# Side-chain recognition between a minibinder and a bacterial ATPase

The target was an ATPase from Gammaproteobacteria, possibly a single domain of it.

Target sequence: MQIETLRDVLHWTREFHLQMANCLQNSVDENESERAKLLLKYLEEHEQKLVNVLAGFEKDTSESVLNTWCYDYLDKTPIERLQQCEVPFSQLKSTDIIPEIIKLHQQVIDLYNNLKSRAELPSTKELLTQLADLEQHKIMAMVQSANRLEDL

Starting minibinder: MIKIRSFSELLSRFEERKEKFSADSEFSGLTDDELKEKLEELTEEIIELYGEDEEERQAFKNARLYWELLDDPEEKRFFVEFFEEILEEAKKSR

In silico complex, binder last:
Amino acid sequence: MQIETLRDVLHWTREFHLQMANCLQNSVDENESERAKLLLKYLEEHEQKLVNVLAGFEKDTSESVLNTWCYDYLDKTPIERLQQCEVPFSQLKSTDIIPEIIKLHQQVIDLYNNLKSRAELPSTKELLTQLADLEQHKIMAMVQSANRLEDL
Amino acid sequence: MIKIRSFSELLSRFEERKEKFSADSEFSGLTDDELKEKLEELTEEIIELYGEDEEERQAFKNARLYWELLDDPEEKRFFVEFFEEILEEAKKSR
């Protein structure tokens, strides 16, 4: 998908997180570690919630902001890799799962920051900043939850 | 309490505030649906009092959506309590 507007960025991001959720979901039953299964299930649920929250951001954002041009295409390869479930979550233990999730969320944060650095309009920069902040706070929450599962 | 001016600041302050919470509140015993309804009401009141800046209004609108991502029932209650504190501070500033 070639990105032309902030709406296209939000749609790309929602698809990315949806495919993360699908990959996590498909990996739960195949993983042999009960702690990893609990973590995968937790992460899948929260990736799906994030998809819904991003849809809410779009709904609450004005059409003029959503139709603002973003100069560049966004390569679909990261989404395609998730569709193929290239991260082997079914073979990872809980301590190895979190770094992989952080890497995936960091790709989204990097996209937002790259687009923000080239944005000219304050409203565009603000939406991209809020989206990056949302992802960063989600990473922090997932790390905290993973630590609690290890303490069980 | 310093006026909250951005989404990032709102989330950061919630993280600080929740470490100092009390177990007792008027929101104890409310279901998620009741908490969500109250949060929507508080958000509407906050944006009416807090400012005319669209950026500040949008930050609160988006922060109420962040509530859906909280895991702990206590954190969900504290988020609503946090919004109530913001509203009370905004009333004092008028």

All structures and binding effects described here were predicted by computation, and none was measured.

## Helix 3 and its flanking contacts

The first variant, S12M + L65A + E68D + L69Y, scored far below the starting design, which remained the current lead. No reliable bound structure emerged. In the lead, binder L65 lay against target G56 and F57, and L69 against target K49, L50, V53 and L134, while S12 and E68 made little contact. Shrinking one helix 3 leucine and enlarging the other may have spoiled this largely nonpolar fit.

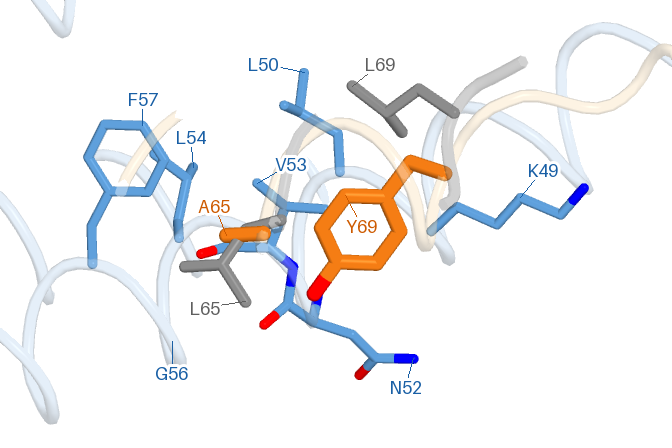
L69Y and L65A, laid onto the earlier design's pose near target L50, V53 and F57, with old side chains gray, new ones orange and target residues blue. Throughout, dashed lines are the polar contacts of just the one model drawn; the text follows the consensus of the predictions, so the two can differ.

L11A + E55W + E68W + D71N also fell far below the lead and could not be placed confidently on the target. Binder L11 had rested on target H137, and D71, in the loop after helix 3, had hydrogen-bonded to target Y42, H46 and S145. The variant trimmed the former, neutralized the latter and added two bulky rings, so no single cause could be assigned.

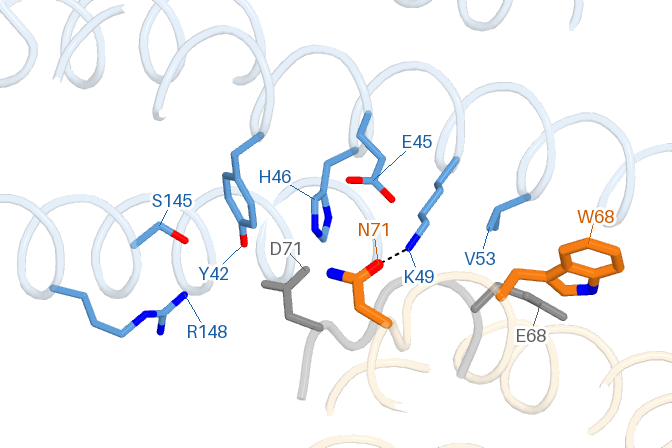
D71N and E68W near target Y42, H46, K49 and V53.

With L11G + S12K + L65A, the design again scored far below the lead, and its binding mode was uncertain. The substitutions removed the leucine side chains that had met target H137 and the G56–F57 patch. Glycine also tends to destabilize helices, so helix 1 itself may have suffered.

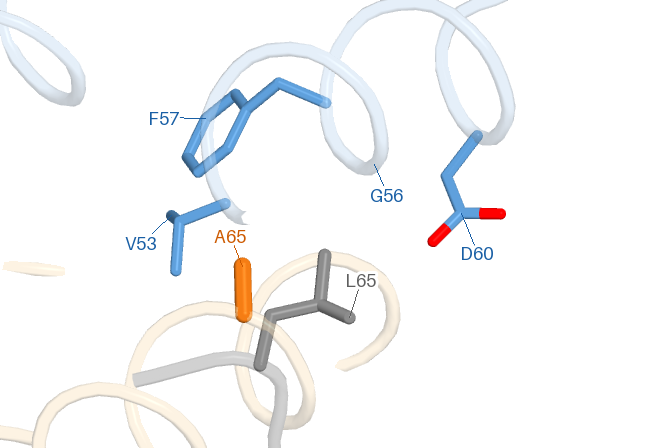
L65A beside target V53, G56, F57 and D60.

S12T + R64N + L65M landed far below the lead as well, without a dependable model of the complex. Binder R64 had formed a salt bridge with target D60, which the shorter, neutral asparagine could not reproduce. That loss was a plausible cause, although the flexible methionine might also have fitted less well than L65.

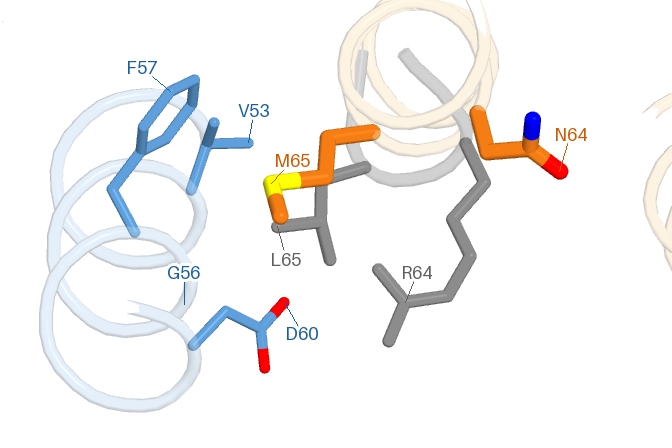
L65M and R64N near target G56, F57 and D60.

## Around target D60 and helix 1 of the binder

S8T + E55I + L65Y + F82L scored above the starting design and became the current lead. Binder Y65 kept the leucine's contacts with target G56 and F57, extended them to V53 and D60, and hydrogen-bonded to D60. Tyrosine suited this patch chemically, offering a ring for the nonpolar surface and a hydroxyl for the acid beside it.

On helix 1, T8 hydrogen-bonded to target D133, which S8 had only grazed. Binder I55 still leaned on target E126, but without the like-charge pairing that E55 had imposed. Position 82 made no lasting target contact in either form. All four substitutions were carried forward, and their individual contributions could not be separated.

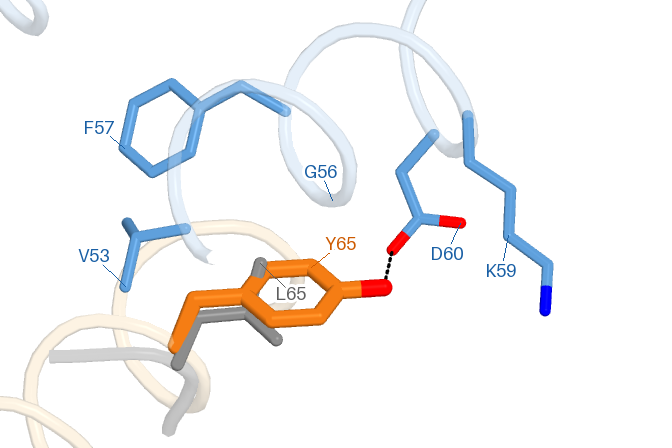
L65Y with target V53, G56, F57 and D60.

F14Y scored about level with the lead and was not kept. Neither ring at this helix 1 position engaged the target steadily, so the added hydroxyl had no evident partner there. Elsewhere, binder D71 lost its packing against target H46, at no apparent cost.

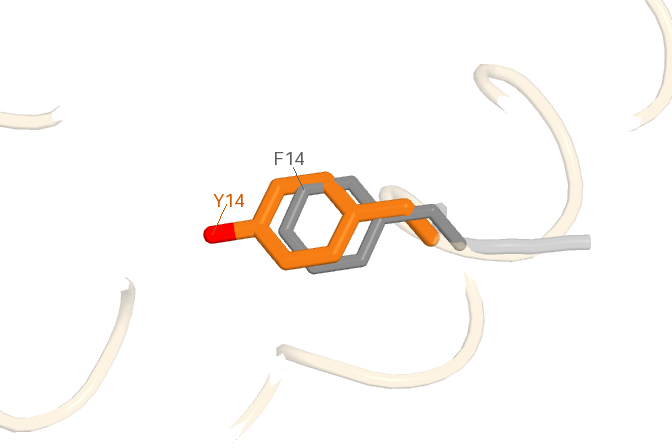
F14Y, with no target residue close enough to be drawn.

## The end of helix 3 and the edges of the interface

The combination E15F + Y65A + Y66F + L69Y came in far below the lead and yielded no trustworthy complex. Alanine at binder position 65 gave up both the ring and the hydrogen bond to target D60, while position 69 again had to accommodate an aromatic side chain. Either could have been responsible, as could the changes at 15 and 66, both near target H137.

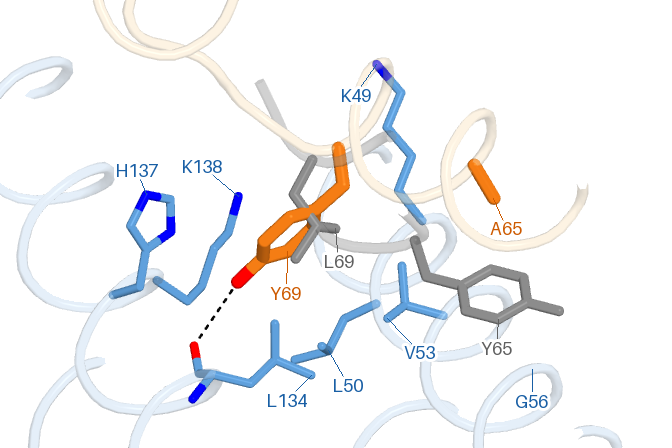
L69Y and Y65A near target L50, V53, G56 and L134.

On its own, L69W scored far below the lead. The tryptophan kept the leucine's contacts with target K49, L50 and L134, reached K138 and hydrogen-bonded to H46. However, it lost target V53, and binder F7 parted from target F57. The large ring probably disturbed how the binder sat on the target, and its new contacts did not compensate.

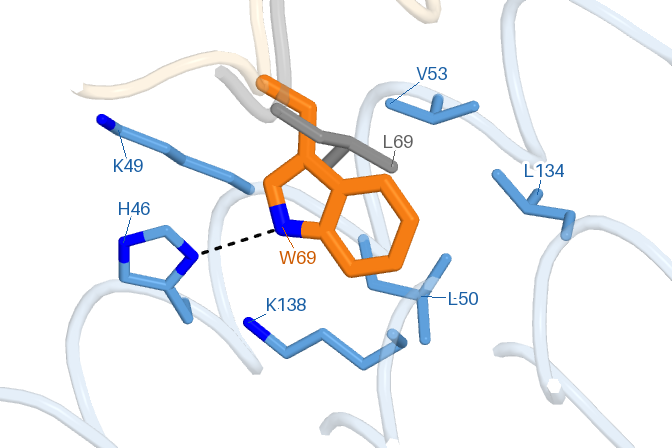
L69W among target H46, K49, L50, V53, L134 and K138.

I55V left the design scoring roughly even with the lead, which kept its isoleucine. Valine lay against target E126 just as isoleucine had, and the loss of packing between binder D71 and target H46 again seemed harmless. Either uncharged, branched side chain appeared adequate beside this acidic residue.

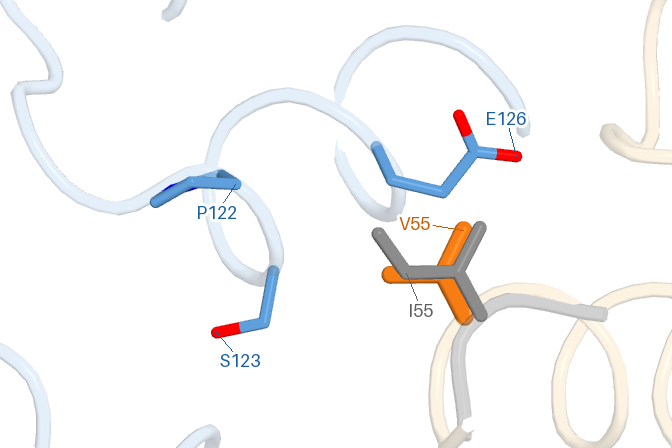
I55V near target P122, S123 and E126.

D71S put the design below the lead. The binder's aspartate had both hydrogen-bonded to and lain against target Y42 and H46, whereas serine kept only the hydrogen bond to H46. The carboxylate's longer reach and two accepting oxygens were probably what allowed this loop to hold both residues.

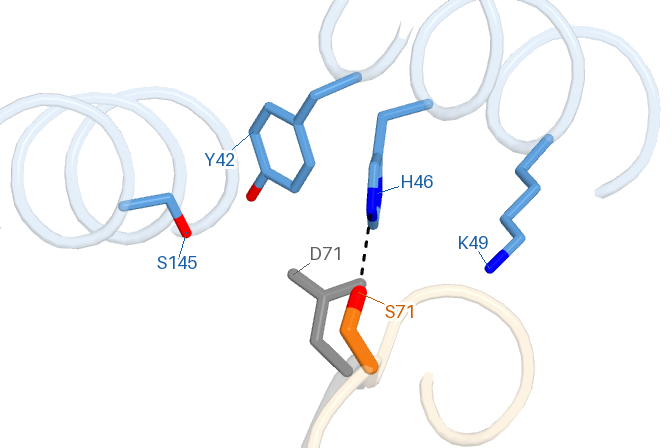
D71S near target Y42, H46, K49 and S145.

## The faces meeting target H137, V53 and F57

Y66V scored above the lead and replaced it. Binder Y66 had pressed against target L134 and H137, which valine only brushed. Helix 1, meanwhile, gained contacts: binder L11 met target D133, and E15 hydrogen-bonded to target H137. Removing the bulky ring may have let helix 1 settle against the target, a gain that the contacts of position 66 alone would not have suggested.

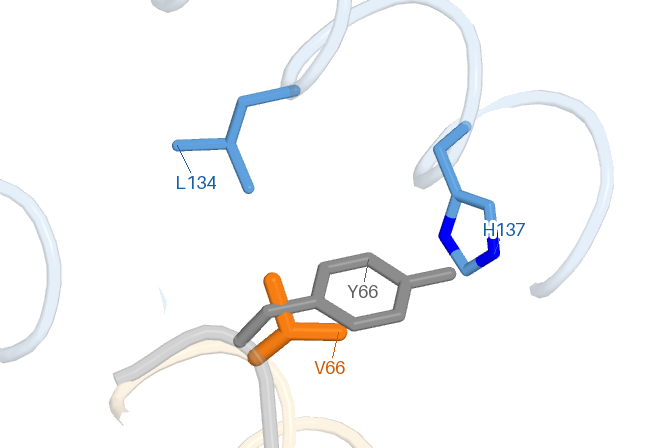
Y66V beside target L134 and H137.

I2E + E68Q + E81L then scored above the V66 design, and all three substitutions passed into the new lead. Binder Q68 lay against target V53, where E68 had made only glancing contact with V53 and K49. A neutral amide is easier to place beside a nonpolar side chain than a carboxylate, which may have helped. Positions 2 and 81 had no steady contact with the target but could have acted through the binder's fold, so the gain could not be credited to Q68 alone. It came even though binder L69 lost contact with target L50.

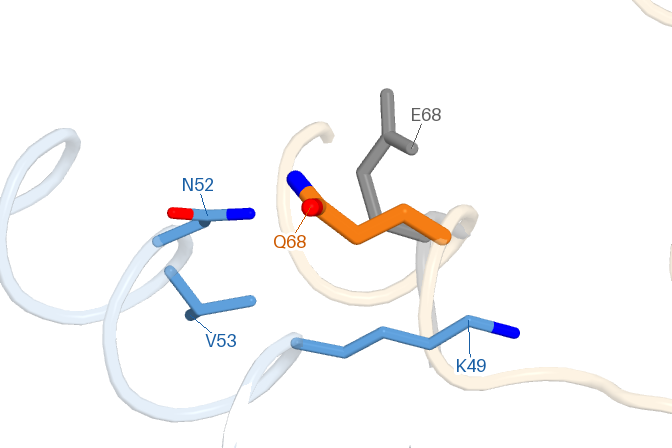
E68Q near target K49, N52 and V53.

N62A + V66M + Q68N + L69F dropped far below the lead, with no convincing bound arrangement. Binder N62 had lain against target F57 and hydrogen-bonded to Q130, and the alanine side chain could form no such bond. The variant also shortened the side chain facing target V53 at 68 and added bulk at 66 and 69. Phenylalanine may have crowded position 69 as tryptophan seemed to, but it was not tested alone.

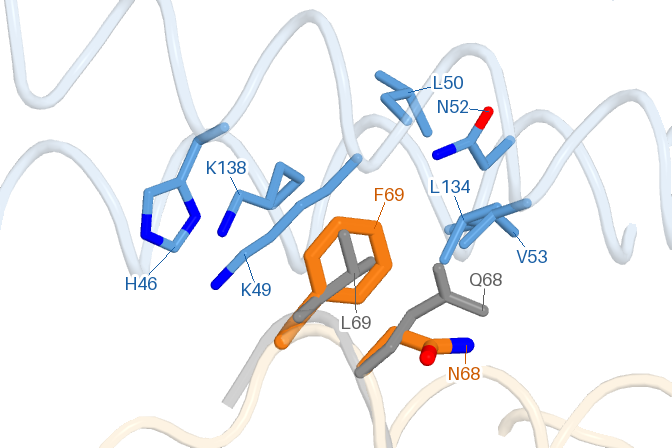
L69F and Q68N near target K49, L50, V53 and L134.

For N62D + R64E + V66I + L70E, the result was likewise far below the lead, and the complex could not be modelled with confidence. Binder R64E turned a salt bridge with target D60 into a likely repulsion. Further acids replaced N62, the partner of target Q130, and L70, which had skimmed target H137. So much negative charge probably suited this partly acidic surface poorly, though the role of each substitution, including V66I, remained unresolved.

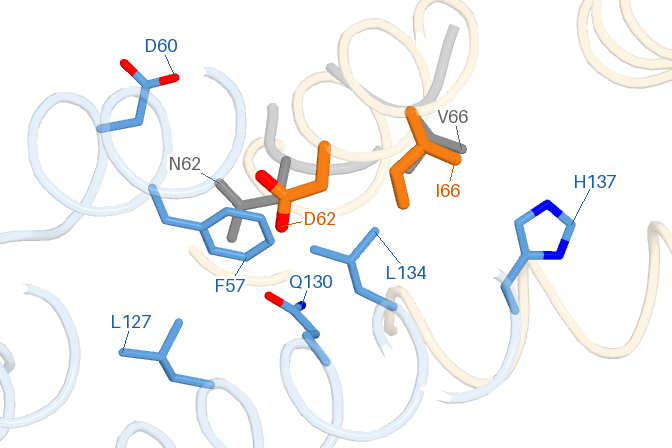
N62D and V66I near target F57, D60, Q130, L134 and H137.

The single substitution F7L scored far below the lead. On helix 1 of the binder, F7 had spanned target F57, Q130 and D133, whereas leucine reached only Q130. Binder E15 also lost its hydrogen bond and packing with target H137, and a new contact between L11 and H137 did not make up the difference. The broad ring apparently helped to position the whole helix.

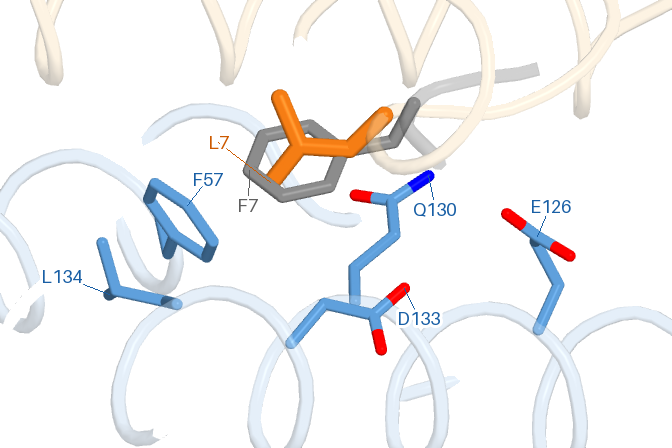
F7L near target F57, Q130 and D133.

## The complete interface

The best design overall was the lead established by I2E + E68Q + E81L, which also carried S8T + E55I + L65Y + F82L and Y66V. It scored far above the starting design, and its interface was predicted with confidence.

Final minibinder: MEKIRSFTELLSRFEERKEKFSADSEFSGLTDDELKEKLEELTEEIIELYGEDEIERQAFKNARYVWQLLDDPEEKRFFVLLFEEILEEAKKSR

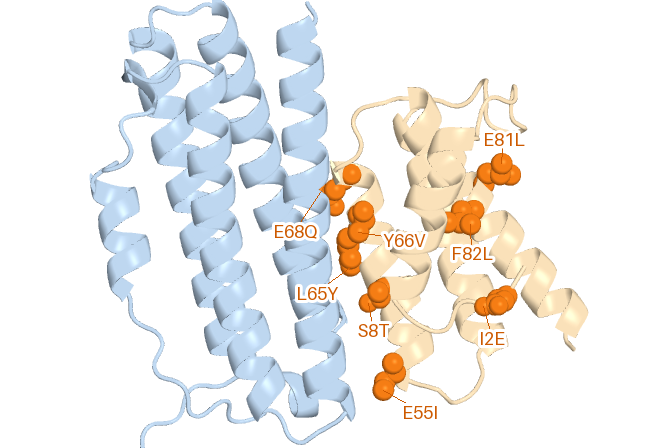
The whole final complex, with the target pale blue, the binder pale orange and side chains that differ from the start as orange spheres.

Against this target, the predictions favored an interface carried by binder helices 1 and 3 and the loop after helix 3. Single substitutions gave the clearest preferences: phenylalanine over leucine at 7, against target F57, Q130 and D133; valine over tyrosine at 66, near target H137; leucine over tryptophan at 69, against target K49 and V53; and aspartate over serine at 71, bonding to target Y42 and H46. Isoleucine and valine served about equally at 55, beside target E126.

Other preferences rested on grouped substitutions or modelled contacts. These supported binder Y65 and R64 at target D60, N62 at target Q130, T8 at target D133, E15 at target H137 and Q68 at target V53.

The predictions argued against shrinking binder F7 or D71 and against aromatic bulk at 69. Less directly, they disfavored alanine at 65, loss of the positive charge at 64, and acidic side chains facing target D60 or E126.